Reading a Binder Interface, Round by Round

Target, RNA 2',3'-cyclic phosphodiesterase from Youngiibacter (possibly one domain of it): MRIFIGIDFGIRQKEAIRRVQDSLRKAAEGRFTRTDNIHLTLNFLGEVDKERLQQVFSVVDEAASVTKAFSLRLGKLGYFPSGRKKIIWLGIEECRGLQNLYITLSDALEKIGFEKEGRDYSPHLTLVREARILRQFEDADMSPLDGNETQEVSEVTVFESTSRRGVLEYLPLHSARLI
Starting binder, a 76-residue minibinder: GAKIIASDPEEVVLEVGEEIIAFPRDAKNIKELLKEVSEKSKLISSVKATKNGFLEFYDKDGNLLVKVKSDNKDLL

The target belongs to the 2H family, whose paired His-x-Thr motifs, here His39 to Thr41 and His124 to Thr126, line the active site. The binder sits over this region. The site mixes greasy residues (Phe4, Phe44, Phe80, Ile87, Leu168, Tyr170) with positive ones (Arg2, Arg119, Arg129) and negative ones (Glu47, Glu115, Glu117, Asp120).

In the starting design, binder strand 1 and the loop after it run past Phe80, Glu117 and Arg129. Ala6, Val13 and Ile20 cover Phe80, while Pro9 rests on Phe4 and Tyr170. Everything here, structures and binding effects alike, is computed from models and not measured in a laboratory.

Each round tries an edit on the template, the best design so far. An edit joins the template only if it is predicted to bind better.

Round 1. The edit is Glu10 to Asp. Glu10 sits in the loop after strand 1 and packs against the target's Arg129 and Leu168. Is binding to the target enhanced by the Glu10 to Asp variant? Prediction: No, diminished. Asp10 forms a salt bridge with Arg2 and a hydrogen bond to Tyr170, but the packing on Arg129 and Leu168 goes. The shorter side chain probably gives up more contact than the polar gains repay. The template stays as it was.

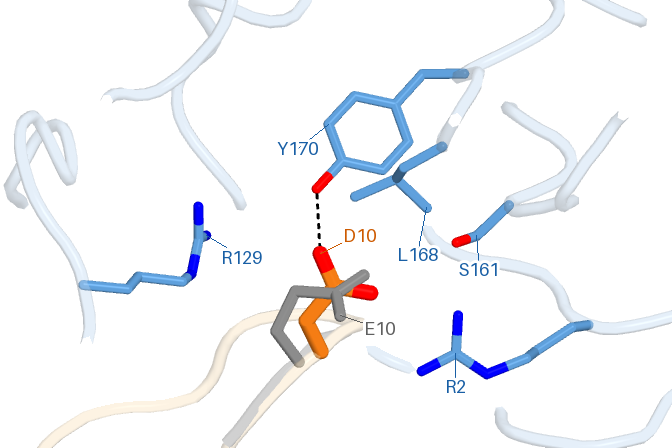
Glu10 (gray) and its replacement Asp (orange), with target residues Arg2, Arg129, Leu168 and Tyr170 in blue. Each close-up shows one of several predicted models, with close polar atoms joined by dashes; some don't hold up in repeat predictions, and the text doesn't count them.

Round 2. The edit is Arg25 to Gln. Arg25, in a binder loop, packs on Phe44 and forms a salt bridge with Glu117, though it also lies near the like-charged Arg2. Arg25 to Gln: keep or toss, binding-wise? Prediction: Toss; binding worsens. Gln25 still packs on Phe44, but being neutral it cannot pair with Glu117, a likely part of the cost. Contacts from Ser7, Lys67 and Lys69 to the target also disappear. Arg25 remains.

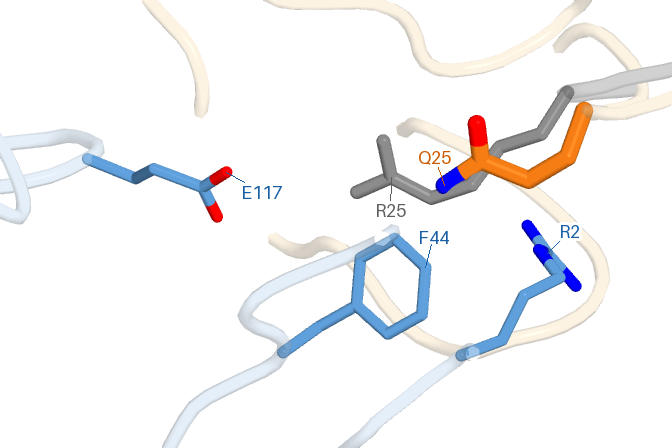
Arg25 to Gln, shown with target residues Arg2, Phe44 and Glu117.

Round 3. Two edits arrive together, Glu10 to Ala and Glu11 to Ala. Glu10 packs on Arg129 and Leu168; Glu11, at the start of strand 2, packs on Ile87 and forms a salt bridge with Arg129. I'd be very thankful if you could tell me whether this double variant loses or gains affinity relative to the template. Prediction: It loses affinity. Ala10 keeps only Arg129, and Ala11 just grazes Ile87. Two acids facing a positive residue are gone, which plausibly hurts, but the pair cannot be separated here. Neither edit is kept.

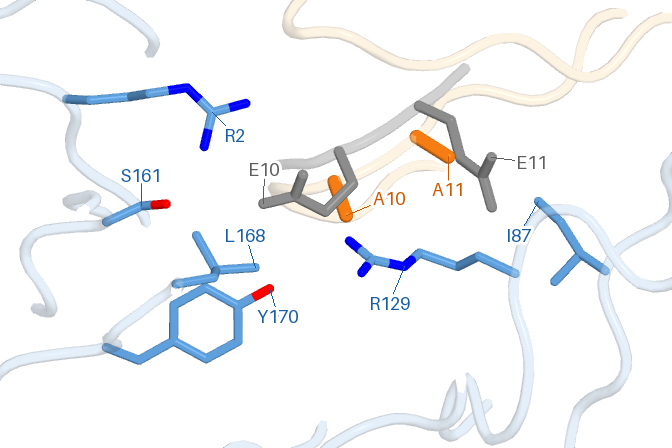
Glu10 and Glu11 both changed to Ala, near target residues Arg2, Ile87, Arg129, Leu168 and Tyr170.

Round 4. The edit is Ser7 to Glu. Ser7, on strand 1, hydrogen-bonds to the target's Glu117. Tell me whether Ser7 to Glu leaves the binder binding the target better or worse than the template. Prediction: Neither; binding looks about equal. Glu7 swaps that hydrogen bond for a like charge beside Glu117. New contacts from Lys69 to Phe44 and Glu117 may offset this. With no predicted gain, Ser7 stays.

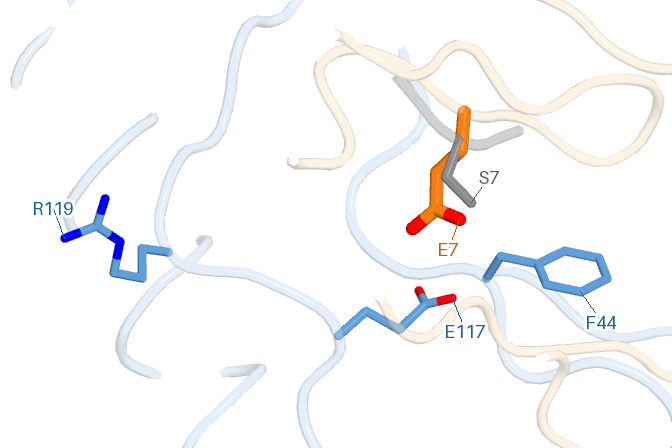
Ser7 to Glu, with target residues Phe44, Glu117 and Arg119.

Round 5. The edit is Asp8 to Glu. Asp8, on strand 1, packs on Thr41 and forms a salt bridge with Arg129. Does Asp8 to Glu make this binder a weaker binder of the target? Prediction: No, a stronger one. Glu8 gives up the salt bridge, hydrogen-bonds to Thr41 and packs on both Thr41 and His124. Its extra length likely helps it reach this polar pair. Arg25 loses its bridge to Glu117 as well, so that bridge does not seem essential. Glu8 joins the template.

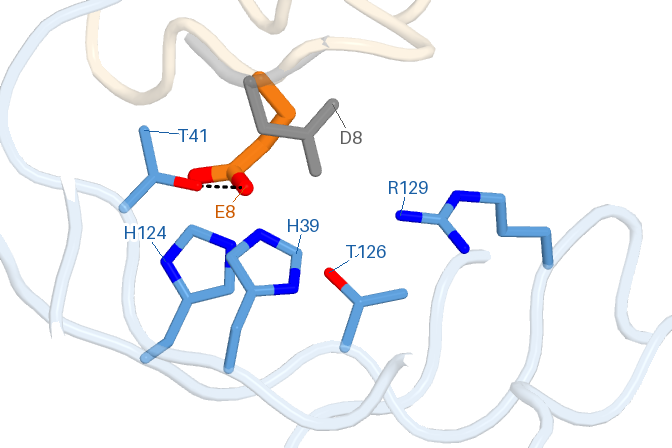
Asp8 to Glu, with target residues His39, Thr41, His124, Thr126 and Arg129.

Round 6. Two edits come together, Ile5 to Asn on strand 1 and Phe54 to Tyr on strand 5. Ile5 packs on Phe80, and Phe54 packs on Glu115. Could you kindly advise me whether this pair weakens or strengthens the grip of the binder on the target? Prediction: Strengthens it. Asn5 only brushes Phe80, Arg119 and Asp120, while Tyr54 hydrogen-bonds to Glu115. Tyrosine's hydroxyl offers an acid something phenylalanine cannot, a plausible benefit, though the credit belongs to the pair. Both edits join the template.

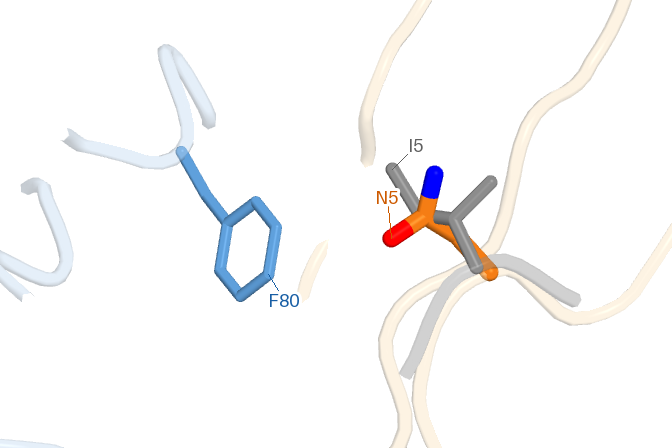
Ile5 to Asn, beside target residue Phe80.

Round 7. The edit is Arg25 to Pro. In the current template, Arg25 packs on Arg2 and Phe44. Is binding to the target enhanced by the Arg25 to Pro variant? Prediction: No, greatly diminished. The model no longer settles on a trustworthy placement for the binder, so new contacts cannot be read. Proline's rigid ring may disturb the loop, and Arg25 stays.

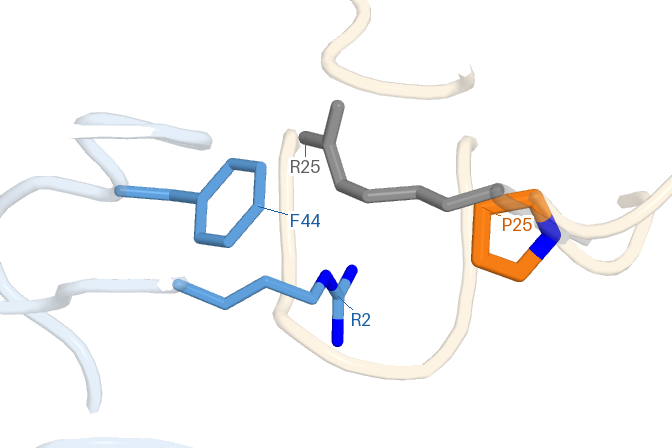
Arg25 to Pro, with target residues Arg2 and Phe44.

Round 8. The edits are Glu10 to Asp and Asp26 to Ser. Glu10 packs on Arg129 and Leu168; Asp26, in the loop beside Arg25, forms a salt bridge with Arg2. Glu10 to Asp with Asp26 to Ser: keep or toss, binding-wise? Prediction: Toss; binding worsens by a wide margin. Asp10 keeps Leu168 and adds a hydrogen bond to Tyr170, but Ser26 has no lasting contact. An uncharged serine cannot pair with Arg2, which may contribute, yet the two edits share the blame. The template is unchanged.

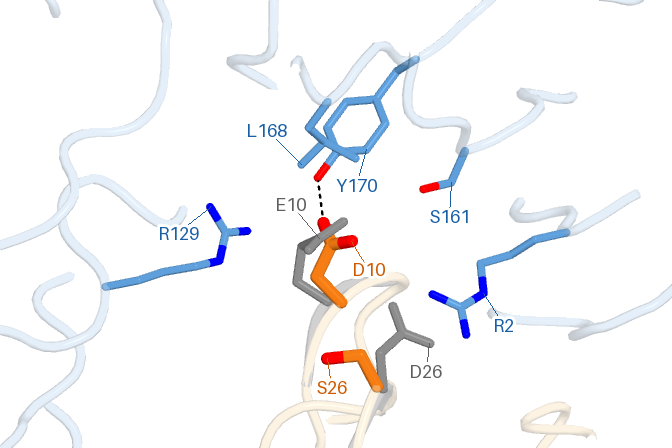
Glu10 to Asp, with target residues Arg2, Arg129, Leu168 and Tyr170.

Round 9. The edits are Glu8 to Arg and Asp71 to Glu. Glu8 hydrogen-bonds to Thr41 and packs on His124. Asp71, in a late loop, forms a salt bridge with Arg2 and hydrogen-bonds to the backbone of Glu47. I'd be very thankful if you could tell me whether this double variant loses or gains affinity relative to the template. Prediction: It loses a great deal of affinity. The whole binder shifts. Arg8 lands near Arg129, and Glu71 keeps the Arg2 bridge but trades Glu47 for Phe44. Positive charge facing positive charge at position 8 is a likely problem, though the edits are not separated. Both are dropped.

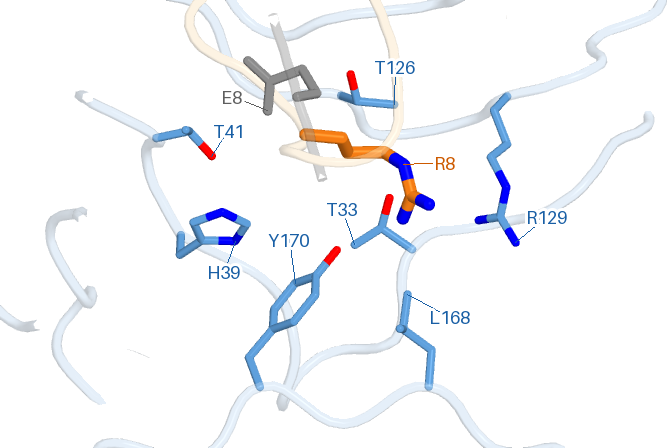
Glu8 to Arg, with target residues Thr41, Thr126, Arg129 and Tyr170 among those drawn.

Round 10. The edit is Lys40 to Arg. Lys40, on helix 1, packs on the target's Ser82. Tell me whether Lys40 to Arg leaves the binder binding the target better or worse than the template. Prediction: Worse, and by a lot. Arg40 holds no steady contact, and Glu8 no longer packs on Thr41. Since the charge is the same, charge cannot be the reason, and the contacts do not account for so large a drop. Lys40 stays.

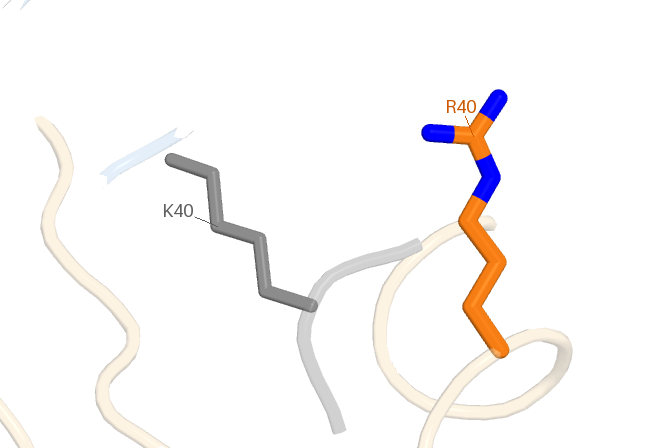
Lys40 to Arg, with the old binder laid onto the new pose and no target residue close enough to be drawn.

Round 11. The edits are Glu10 to Ala and Tyr54 to Ala. Glu10 packs on Arg129 and Leu168, and Tyr54 hydrogen-bonds to Glu115. Does this pair make the binder a weaker binder of the target? Prediction: Yes, much weaker. Ala10 keeps Arg129 but loses Leu168, and Ala54 touches nothing steadily. Alanine is too small and plain to replace either side chain, a probable cause that the two edits share. The template holds.

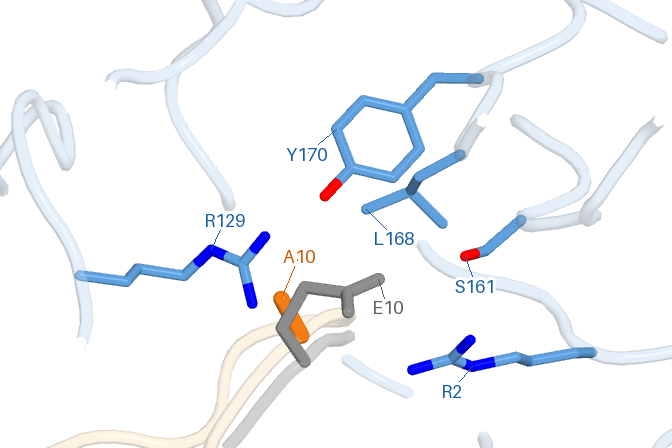
Glu10 to Ala, with target residues Arg2, Arg129, Leu168 and Tyr170.

Round 12. The edit is Lys69 to Glu. Lys69, on strand 6, has no steady target contact in the template. Could you kindly advise me whether Lys69 to Glu weakens or strengthens the grip of this binder on the target? Prediction: Weakens it severely. Glu69 sits close to Glu115, and the likely trouble is repulsion between two negative charges. Pro9 also loses its backbone hydrogen bond to Arg2. Lys69 is retained.

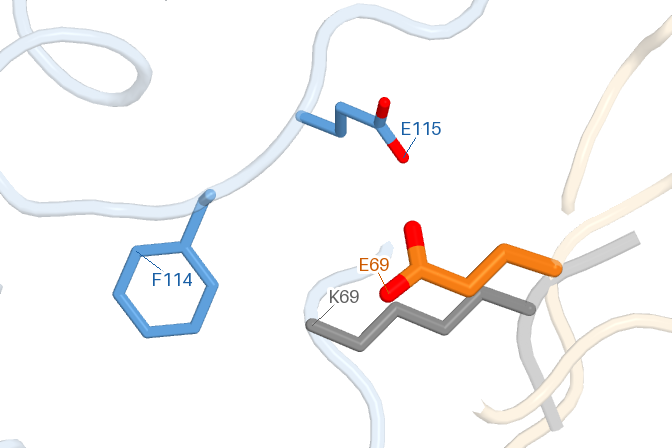
Lys69 to Glu, with target residues Phe114 and Glu115.

Round 13. The edit is Asp71 to Ile. Asp71 forms a salt bridge with Arg2, packs on Gly46 and Glu47, and hydrogen-bonds to Glu47's backbone. Is binding to the target enhanced by the Asp71 to Ile variant? Prediction: No, strongly diminished. Ile71 packs on Arg2 and Phe44 instead. A greasy side chain can make neither the salt bridge nor the hydrogen bond, which probably explains much of the loss. Asp71 stays.

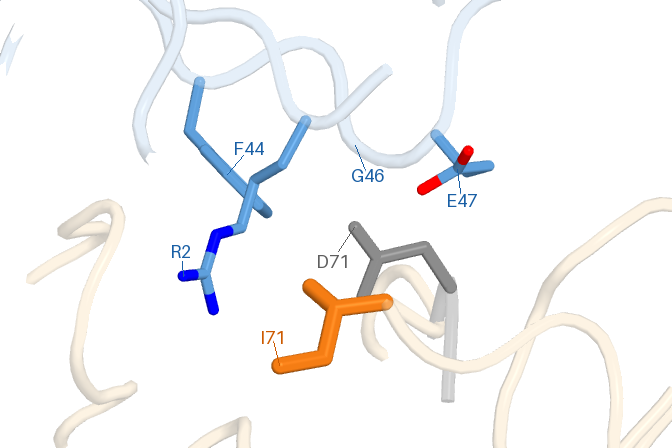
Asp71 to Ile, with target residues Arg2, Phe44, Gly46 and Glu47.

Round 14. The edits are Asn5 to Leu and Glu10 to Asp. Asn5 grazes Phe80, Arg119 and Asp120; Glu10 packs on Arg129 and Leu168. Asn5 to Leu with Glu10 to Asp: keep or toss, binding-wise? Prediction: Toss; binding worsens greatly. Leu5 still only grazes the target. Asp10 bridges to both Arg2 and Arg129, touches Leu168 and hydrogen-bonds to Tyr170. That looks rich, so the local contacts do not explain the result, though Glu8 loses its packing on Thr41 and His124. Neither edit is kept.

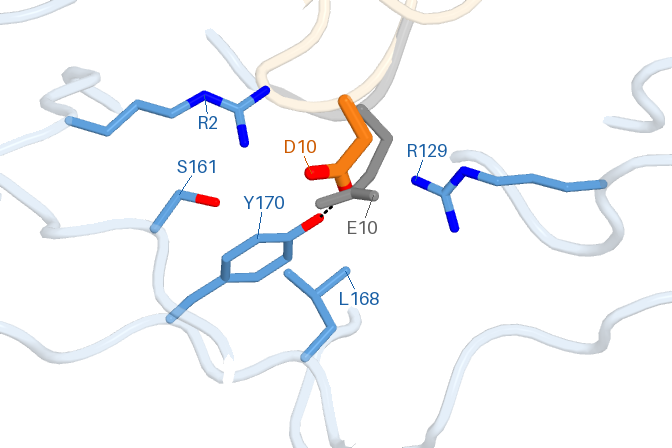
Glu10 to Asp in the variant that also carries Leu5, with target residues Arg2, Arg129, Leu168 and Tyr170.

Round 15. The edits are Glu10 to Asp and Tyr54 to Ala. Glu10 packs on Arg129 and Leu168, and Tyr54 hydrogen-bonds to Glu115. I'd be very thankful if you could tell me whether this double variant loses or gains affinity relative to the template. Prediction: It loses affinity, and heavily. Asp10 holds Leu168 and gains Tyr170, while Ala54 has no steady contact. Losing the tyrosine's polar group may matter, but again position 10 changes too. The template does not move.

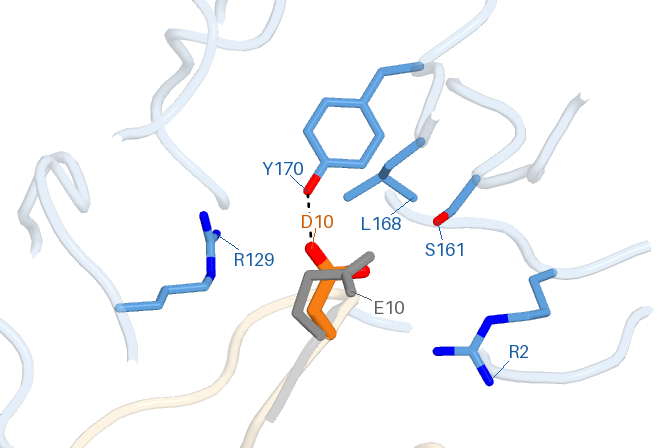
Glu10 to Asp in the variant that also carries Ala54, with target residues Arg2, Arg129, Leu168 and Tyr170.

Round 16. The edit is Lys40 to Glu, at the helix residue that packs on Ser82. Tell me whether Lys40 to Glu leaves the binder binding the target better or worse than the template. Prediction: Far worse. Glu40 has no steady contact. Glu10 gains Arg2 and Tyr170, but Tyr54 loses its hydrogen bond to Glu115. As with arginine here, losing the Ser82 contact seems too small a change to explain the size of the drop. Lys40 stays.

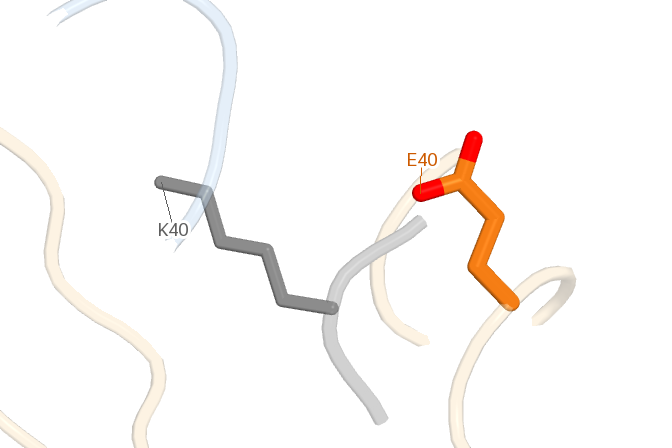
Lys40 to Glu, with the old binder laid onto the new pose and no target residue close enough to be drawn.

Round 17. The edit is Glu8 to Leu. Glu8 hydrogen-bonds to Thr41 and packs on Thr41 and His124. Does Glu8 to Leu make this binder a weaker binder of the target? Prediction: Yes, far weaker. The binder shifts, and Leu8 merely skims Thr41, Phe80 and Thr126. Leucine cannot hydrogen-bond through its side chain, a likely reason it suits this polar spot poorly. Glu8 stays.

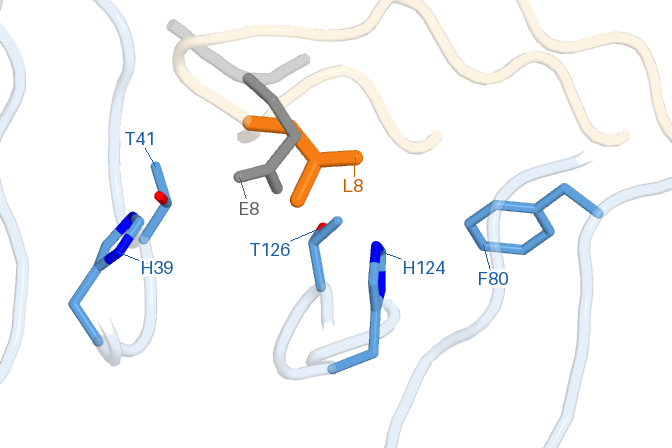
Glu8 to Leu, with target residues His39, Thr41, Phe80, His124 and Thr126.

The best design overall is therefore the template from round 6, which carries Asn5, Glu8 and Tyr54 and is predicted to bind better than the starting design: GAKINASEPEEVVLEVGEEIIAFPRDAKNIKELLKEVSEKSKLISSVKATKNGYLEFYDKDGNLLVKVKSDNKDLL

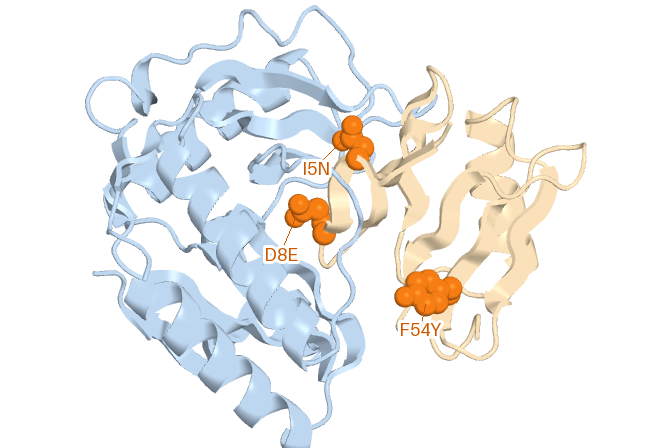
The whole final complex, target pale blue and binder pale orange, with the side chains that differ from the start as orange spheres.

What does this target want from a binder? At position 8, the predictions favor a side chain that is both polar and long enough to meet Thr41 and His124: Glu improves on Asp, Leu fares far worse, and Arg does too, though in company with another edit. At position 10 they favor Glu. Asp alone is worse, and no combination that changes Glu10 does well, even when new polar contacts appear.

Near Arg2, they favor Asp71, whose replacement by Ile costs a lot; Glu there is tested only alongside Arg8. Arg25 is also favored, since both Gln and Pro do worse. Asp26 and Glu11 look useful for pairing with Arg2 and Arg129, but each is tested only in a pair.

Near Glu115, the predictions favor Lys69 over Glu, and Tyr54 looks helpful. Tyr54 and Asn5 arrive together, however, and later changes to either always include Glu10, so their separate worth stays open. Lys40 is best left alone, for reasons the contacts do not reveal. Ala6, Val13 and Ile20 cover Phe80 throughout and are never tested.

What to avoid is a greasy residue where the target offers polar partners, and a matching charge set against Glu115 or Arg129. That second rule is a tendency, not a law: Glu7 beside Glu117 is predicted to be tolerated. Whether any of these designs truly binds remains unknown.